A binder for this site on a bacterial DUF1428 domain-containing protein has to cope with mixed chemistry. Nonpolar side chains lie among acidic and basic ones across helices, strands and loops, so covering the oily surface also means accommodating the polar groups beside it.

Target sequence: MTYIDGFLTPVPVAMKKRYLEHARTTALVFRSHGALAVMENWGDDLPDGDATSIRKAVLCREDETVCLAWVVWPDKQTRDAALMKVFTDPKLSRDQNPAPYDGKRLIRGGFQTVVFESAEVG

Starting design, an 89-residue minibinder: SPLTKEELVEVIRPMVKEIDKKYEAEKGGKKDQQEILYLVAKEYFEQNPELYTEEQQQRILQIFENGQYGISLDDLANFLAQLVEENQQ

In silico complex, binder last:
Amino acid sequence: MTYIDGFLTPVPVAMKKRYLEHARTTALVFRSHGALAVMENWGDDLPDGDATSIRKAVLCREDETVCLAWVVWPDKQTRDAALMKVFTDPKLSRDQNPAPYDGKRLIRGGFQTVVFESAEVG
Amino acid sequence: SPLTKEELVEVIRPMVKEIDKKYEAEKGGKKDQQEILYLVAKEYFEQNPELYTEEQQQRILQIFENGQYGISLDDLANFLAQLVEENQQ
């Protein structure tokens, strides 16, 4: 059963181009260390909610949106063995891959896939 | 003898609490989780200098020095356990 790393990142709308460059480099590094897929999603329809919201979860500012990303691993063992290699990869250093966002408000976690349903491909 | 990831979590959790509490009340001195985990890693290497080479220590510290975010206590414990396993081969 697959394992997922999920990310919520508040990103200034003005920095969209730089963020996409940063995110592509990051995604390629995850893939090079054994991730099956990486998907990066730019916030479009983020409702305010009542008690909480995606924007509140990361203290998103008025000039920012929230990016939702995930990394698909074949299993948790593969993910656990790969993470140090990913986070120490020179391609992800501050000099090579500067983050155009406030990293202190990024949140991340690991998730075990428990339900997978998909449309048939005809 | 080397600690497992699970044992390391239980060793570094109180270290995280102690360091967080130490800086809790300081104006401009309170530290976020990544800064706290960086300090915990440094202290753990100082307490266990024979378990980790200088290169191994730098590998871990550089994650934080390069500004990587979203690293958890469990991630740090996992990294420390992996480095010890490297030395037993």
């Amino acid at each position: 059963m697959t394992y997922i790393d999920g990310f919520l990142t508040p990103v200034p709308v003005a920095m969209k181009k730089r963020y996409l460059e940063h995110a592509r480099t990051t995604a390629l590094v995850f893939r090079s260390h054994g991730a099956l897929a990486v998907m990066e999603n730019w916030g479009d329809d983020l409702p305010d909610g009542d008690a909480t919201s995606i924007r509140k979860a990361v203290l998103c500012r008025e000039d920012e949106t929230v990016c939702l990303a995930w990394v698909v691993w074949p299993d948790k063992q593969t993910r656990d063995a790969a993470l140090m290699k990913v986070f120490t990869d020179p391609k992800l250093s501050r000099d090579q891959n500067p983050a155009p966002y406030d990293g202190k408000r990024l949140i991340r976690g690991g998730f075990q896939t428990v339900v997978f349903e998909s449309a048939e491909v005809g | 003898s080397p600690l497992t990831k699970e044992e390391l979590v239980e060793v570094i959790r109180p270290m995280v609490k102690e360091i967080d509490k130490k800086y809790e009340a300081e104006k401009g001195g309170k530290k976020d989780q990544q800064e706290i985990l960086y300090l915990v890693a440094k202290e753990y290497f100082e307490q266990n200098p024979e378990l980790y080479t200088e290169e191994q220590q730098q590998r871990i510290l550089q994650i934080f020095e390069n500004g990587q975010y979203g690293i958890s206590l469990d991630d740090l414990a996992n990294f420390l356990a992996q480095l010890v396993e490297e030395n037993q081969q």

All structures and binding changes described here are predictions of a computational model, not observations. Each variant is made from and compared with the template, the best design up to that point. Swaps are always in the binder, and target residues are identified as such.

## F79M

F79, in binder helix 4, rests against target L83, M84 and F87. Variant F79M is predicted to behave as a compromised binder, so the starting design remains the template. Methionine reaches only target M84, which suggests that a flexible chain cannot cover this nonpolar patch as the ring does.

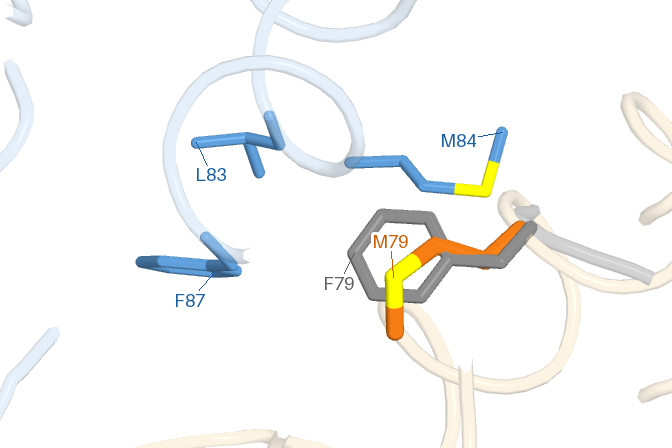
F79M beside target L83, M84 and F87, with the old side chain in gray, the new one in orange and target residues in blue. Here and below, any dashes link polar atoms that lie close in one sampled model; the description keeps to bonds found in a majority of the models.

## Y69I

Y69, in the loop between binder helices 3 and 4, lies against target G103 and K104. As a variant of the template, Y69I is modelled as about equally effective and is not kept. Isoleucine touches target F87 instead, while binder Q68 gains hydrogen bonds to the backbone of target N97 and A99. The gains may simply offset the losses.

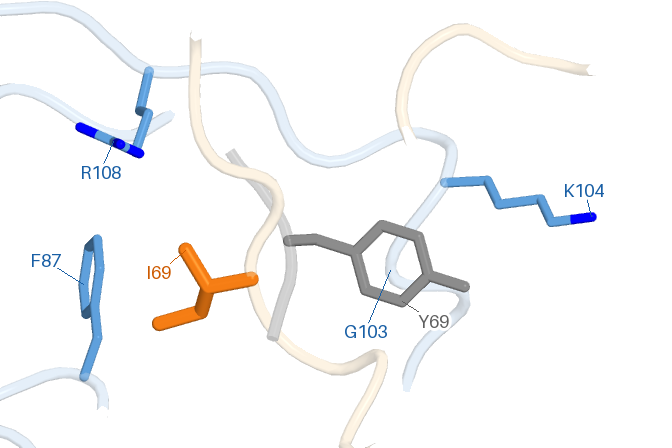
Y69I with target F87, G103, K104 and R108.

## N66T+Q68Y+G70E+F79W

N66 in helix 3 contacts target S93 and R94, loop residues Q68 and G70 hydrogen-bond to target L92 and R108 respectively, and F79 covers the nonpolar patch. N66T+Q68Y+G70E+F79W greatly weakens predicted binding and is dropped.

T66 loses target S93, while Y68 trades target L92 for H22, S93, N97 and A99. E70 and W79 keep their predecessors' partners. These contacts do not explain so large a loss, and no single swap can be blamed.

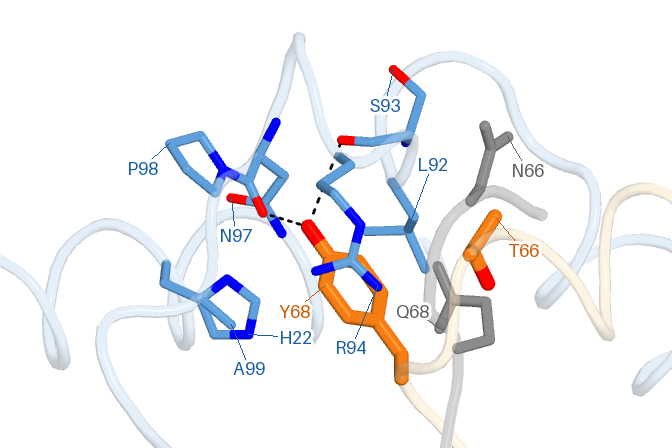
Q68Y and N66T among target H22, L92, S93, R94, N97 and A99.

## E65D

E65, in helix 3, has a backbone hydrogen bond with target R94. The computed call on E65D is no real difference, and the template stands. The shorter aspartate only grazes that arginine, so the bond seems to contribute little.

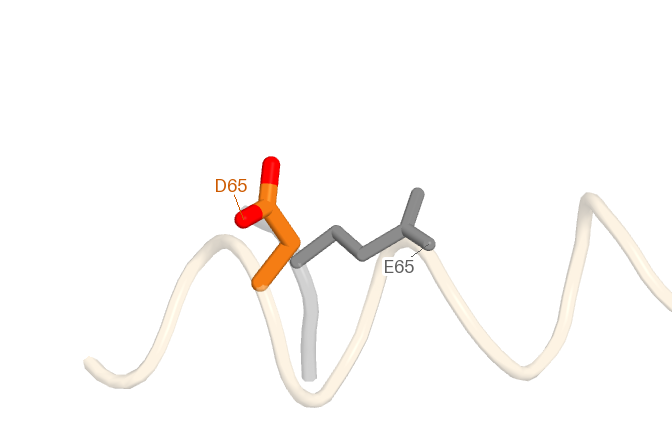
E65D, with no target residue near enough to be drawn.

## F79Y

This swap adds a hydroxyl to the ring that meets target L83, M84 and F87. In this binder, F79Y reduces predicted binding and is set aside. Tyrosine retains only target M84, and binder N78 loses its hydrogen bond to the backbone of target D80. The hydroxyl probably sits poorly in the patch and displaces the ring.

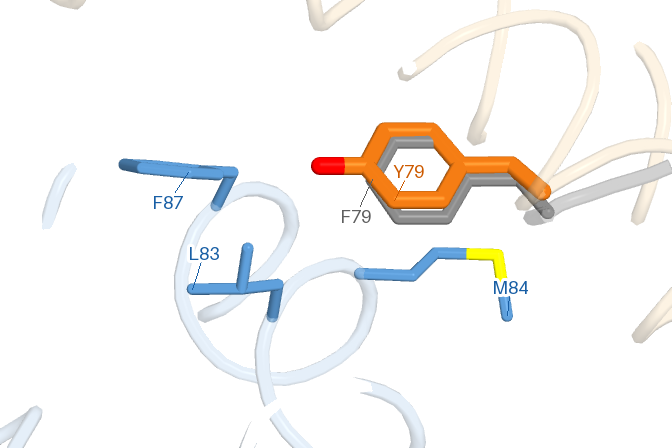
F79Y with target L83, M84 and F87.

## N66D

N66 touches target S93 and has a backbone hydrogen bond with target R94. Variant N66D behaves in the model as roughly equivalent to the template and is not adopted. Aspartate keeps the serine contact but loses the bond, and binder F79 slips off target F87. Why these losses cost so little is unclear.

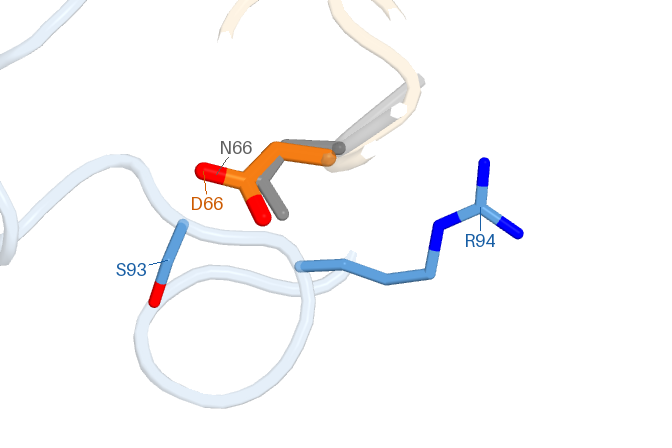
N66D beside target S93 and R94.

## I71V

Loop residue I71 leans on target F87. As a variant of the template, I71V is expected to bind about as well, and isoleucine stays. Valine still reaches the same ring, so the extra carbon appears dispensable.

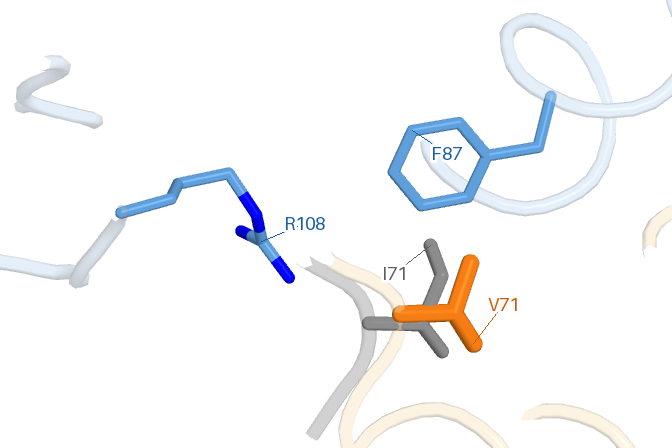
I71V with target F87 and R108.

## G70Q

G70 has no side chain and meets target R108 through a backbone hydrogen bond. G70Q strengthens predicted binding and becomes the template.

Glutamine keeps that bond, lies along target K104 and hydrogen-bonds to its backbone. Nearby, binder Q68 exchanges its bond to target L92 for bonds to target H22 and Y101, and binder Y69 leaves target G103 and gains target F7. Binder K5 also no longer sits near the like-charged target K76. The benefit may come from both the new side chain and a resettled loop.

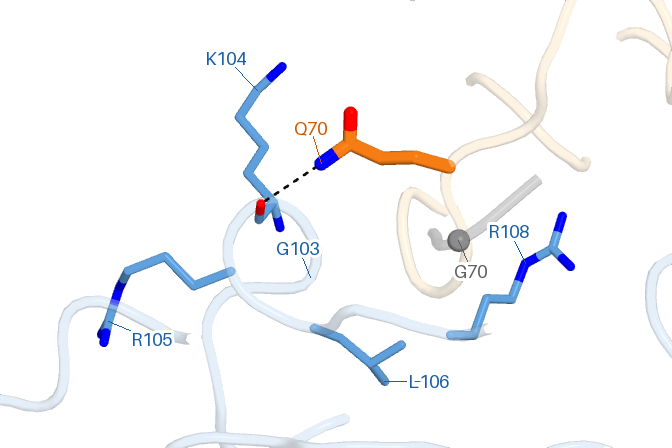
G70Q with target G103, K104, R105, L106 and R108.

## I63L

I63, in helix 3, sits against target F87 and T88. For I63L the predicted call is worse, so the G70Q template stays. Leucine keeps both partners, but binder R59 and I60 lose touch with target T88 and M84 respectively, and the loop's contacts shift. Moving the side chain's branch point may disturb how the helix is seated.

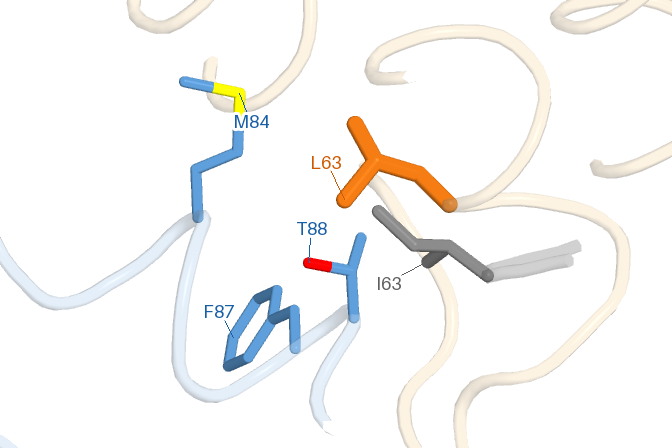
I63L beside target M84, F87 and T88.

## Q70H

Q70 touches target K104 and hydrogen-bonds to its backbone, alongside the bond to target R108. In this binder, Q70H does not appreciably alter modelled binding, and glutamine is retained. Histidine gives up only the hydrogen bond to the lysine, while binder Y69 picks up target R108. Covering the lysine may matter more than bonding to it.

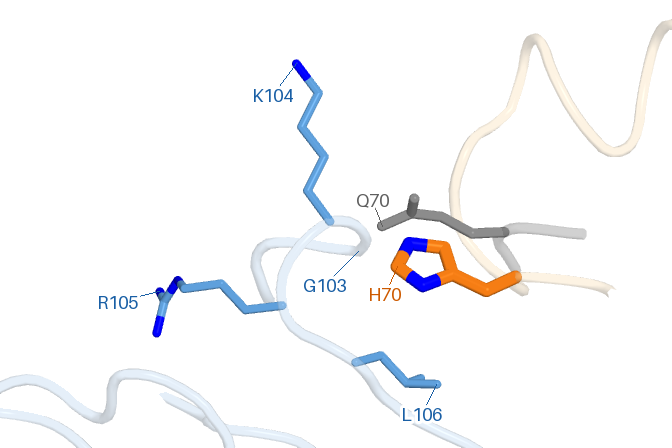
Q70H with target G103, K104, R105 and L106.

## D75E

D75, in helix 4, forms a salt bridge with target R108. Variant D75E is predicted to be an improved binder and joins G70Q in the template. Glutamate bridges to both target R79 and R108 and touches target L83. Its added reach likely outweighs the cost of approaching the acidic target D5.

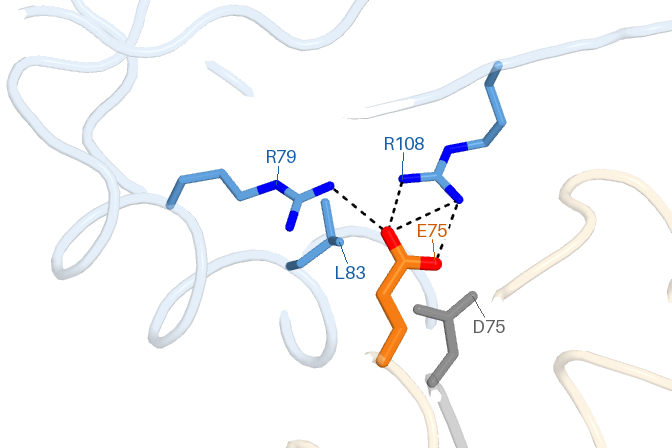
D75E with target R79, L83 and R108.

## F79Q

Here a polar amide replaces the ring that spans target L83, M84 and F87. As a variant of the template, F79Q is computed to be a far weaker binder and is discarded. Glutamine holds only target M84, the binder shifts on the target, and binder I60 and I63 lose target M84 and F87 respectively. The phenyl ring thus seems to position more than its own helix.

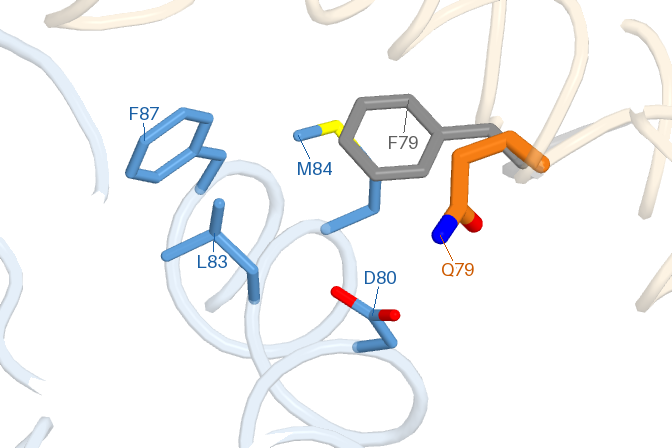
F79Q with target D80, L83, M84 and F87.

## E75R

E75 pairs with target R79 and R108 and touches target L83. Reversing its charge with E75R sharply weakens predicted binding, and glutamate stays. Arginine finds a salt bridge to target D80, but forfeits the earlier bridges and lies near the positive target K76 and R79. Lost attraction and new repulsion are the likely causes.

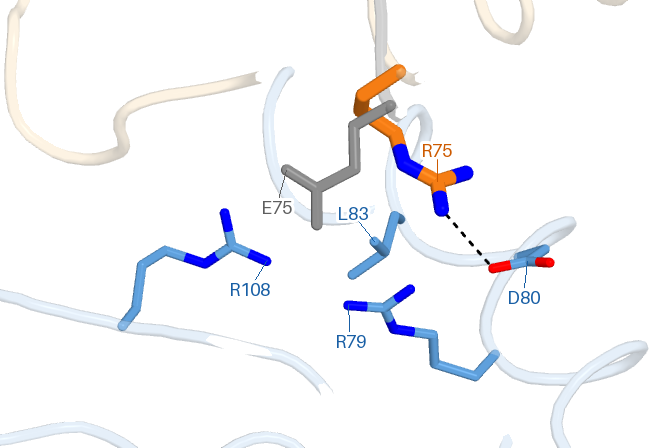
E75R among target R79, D80, L83 and R108.

## R59T+I60F+Q70D+Q82K

In helix 3, R59 hydrogen-bonds to target T88 and I60 touches target M84. Q70 bonds to target K104 and R108, and Q82 in helix 4 meets target A81 and M84. The modelled call on R59T+I60F+Q70D+Q82K is worse, and none is carried forward.

T59 and F60 still touch the same partners, but D70 loses the bond to target K104, and K82 only brushes the surface. Hydrogen bonds lost at binder positions 59, 70 and 82 may contribute, though their effects cannot be separated.

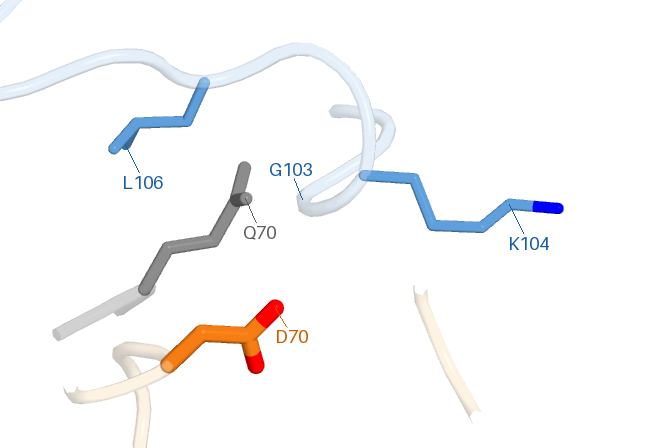
Q70D beside target G103, K104 and L106.

## K30E+Y38K+Y69F+N78F

K30 in a loop and Y38 in helix 2 make no lasting target contact. Y69 now touches target F7, F87, L106 and R108, and N78 in helix 4 bonds to the backbone of target D80. In this binder, K30E+Y38K+Y69F+N78F boosts predicted binding, and the whole set enters the template.

E30 and K38 likewise have no steady partner. F69 nestles among target F7, T26, F30 and F87, F78 lies against target D80, and binder N66 gains bonds to the backbone of target F87 and D89. Removing the hydroxyl plausibly lets ring 69 settle into an aromatic pocket, but no variant isolates that swap.

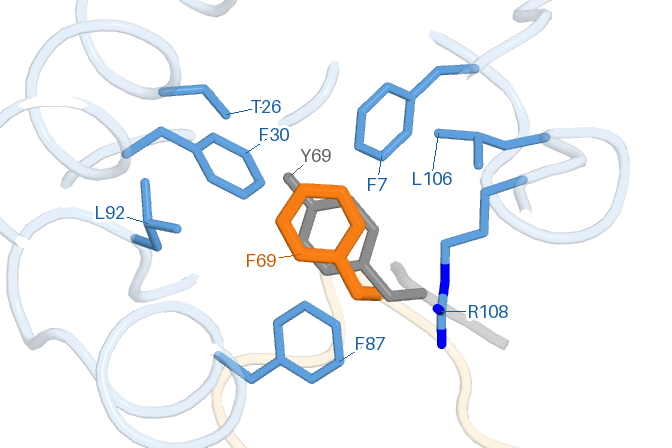
Y69F with target F7, T26, F30, F87, L106 and R108.

## R59D+E65D+N66F+F69M

R59 skims target T88, and E65 bonds to target R94. N66 bonds to the backbone of target F87 and D89, and F69 occupies the aromatic pocket. Variant R59D+E65D+N66F+F69M is predicted to be a severely compromised binder and is not kept.

D59 and D65 keep much the same contacts. F66 cannot make asparagine's side-chain bonds, although its backbone pairs with that of target R94. M69 loses target T26 and F30, and binder Q68 loses target H22. Poorer pocket filling and lost polar anchors probably act together.

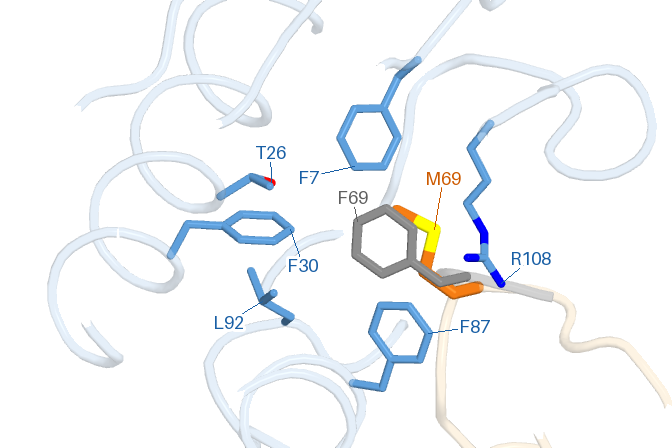
F69M with target F7, T26, F30 and F87.

## What the target wants

The best design overall carries K30E+Y38K+Y69F+Q70 from G70Q, together with D75E+N78F. It is predicted to bind far better than the start, and its interface is modelled with confidence.

Final sequence: SPLTKEELVEVIRPMVKEIDKKYEAEKGGEKDQQEILKLVAKEYFEQNPELYTEEQQQRILQIFENGQFQISLDELAFFLAQLVEENQQ

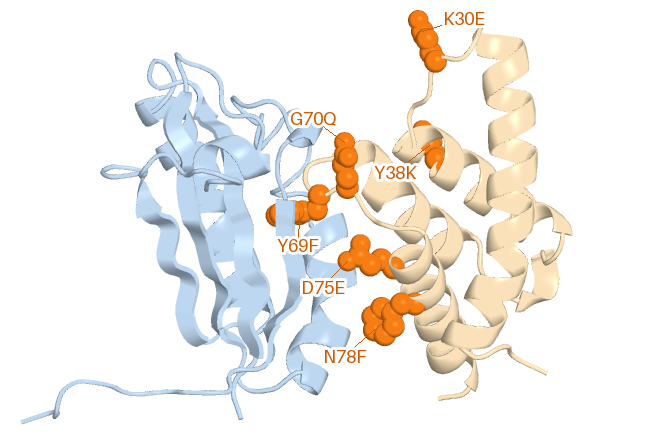
The final complex, with the target in pale blue, the binder in pale orange and side chains that differ from the start as orange spheres.

The predictions favor a nonpolar core around target M84 and F87, supplied by binder I63, F69, I71, F79 and L83. Position 79 does best with phenylalanine, position 63 prefers isoleucine to leucine, and position 71 tolerates valine. Phenylalanines at binder 69 and 78 are supported only as part of a combined change.

Around that core, they favor glutamine or histidine at binder 70 to cover target K104, and glutamate at binder 75, whose salt bridge to target R108 persists in the final model. Binder N66 and Q68 add hydrogen bonds, although aspartate at 66 is tolerated in the starting design. The swaps to avoid are a positive charge at binder 75 and a flexible or polar replacement for binder F79, even one as conservative as tyrosine.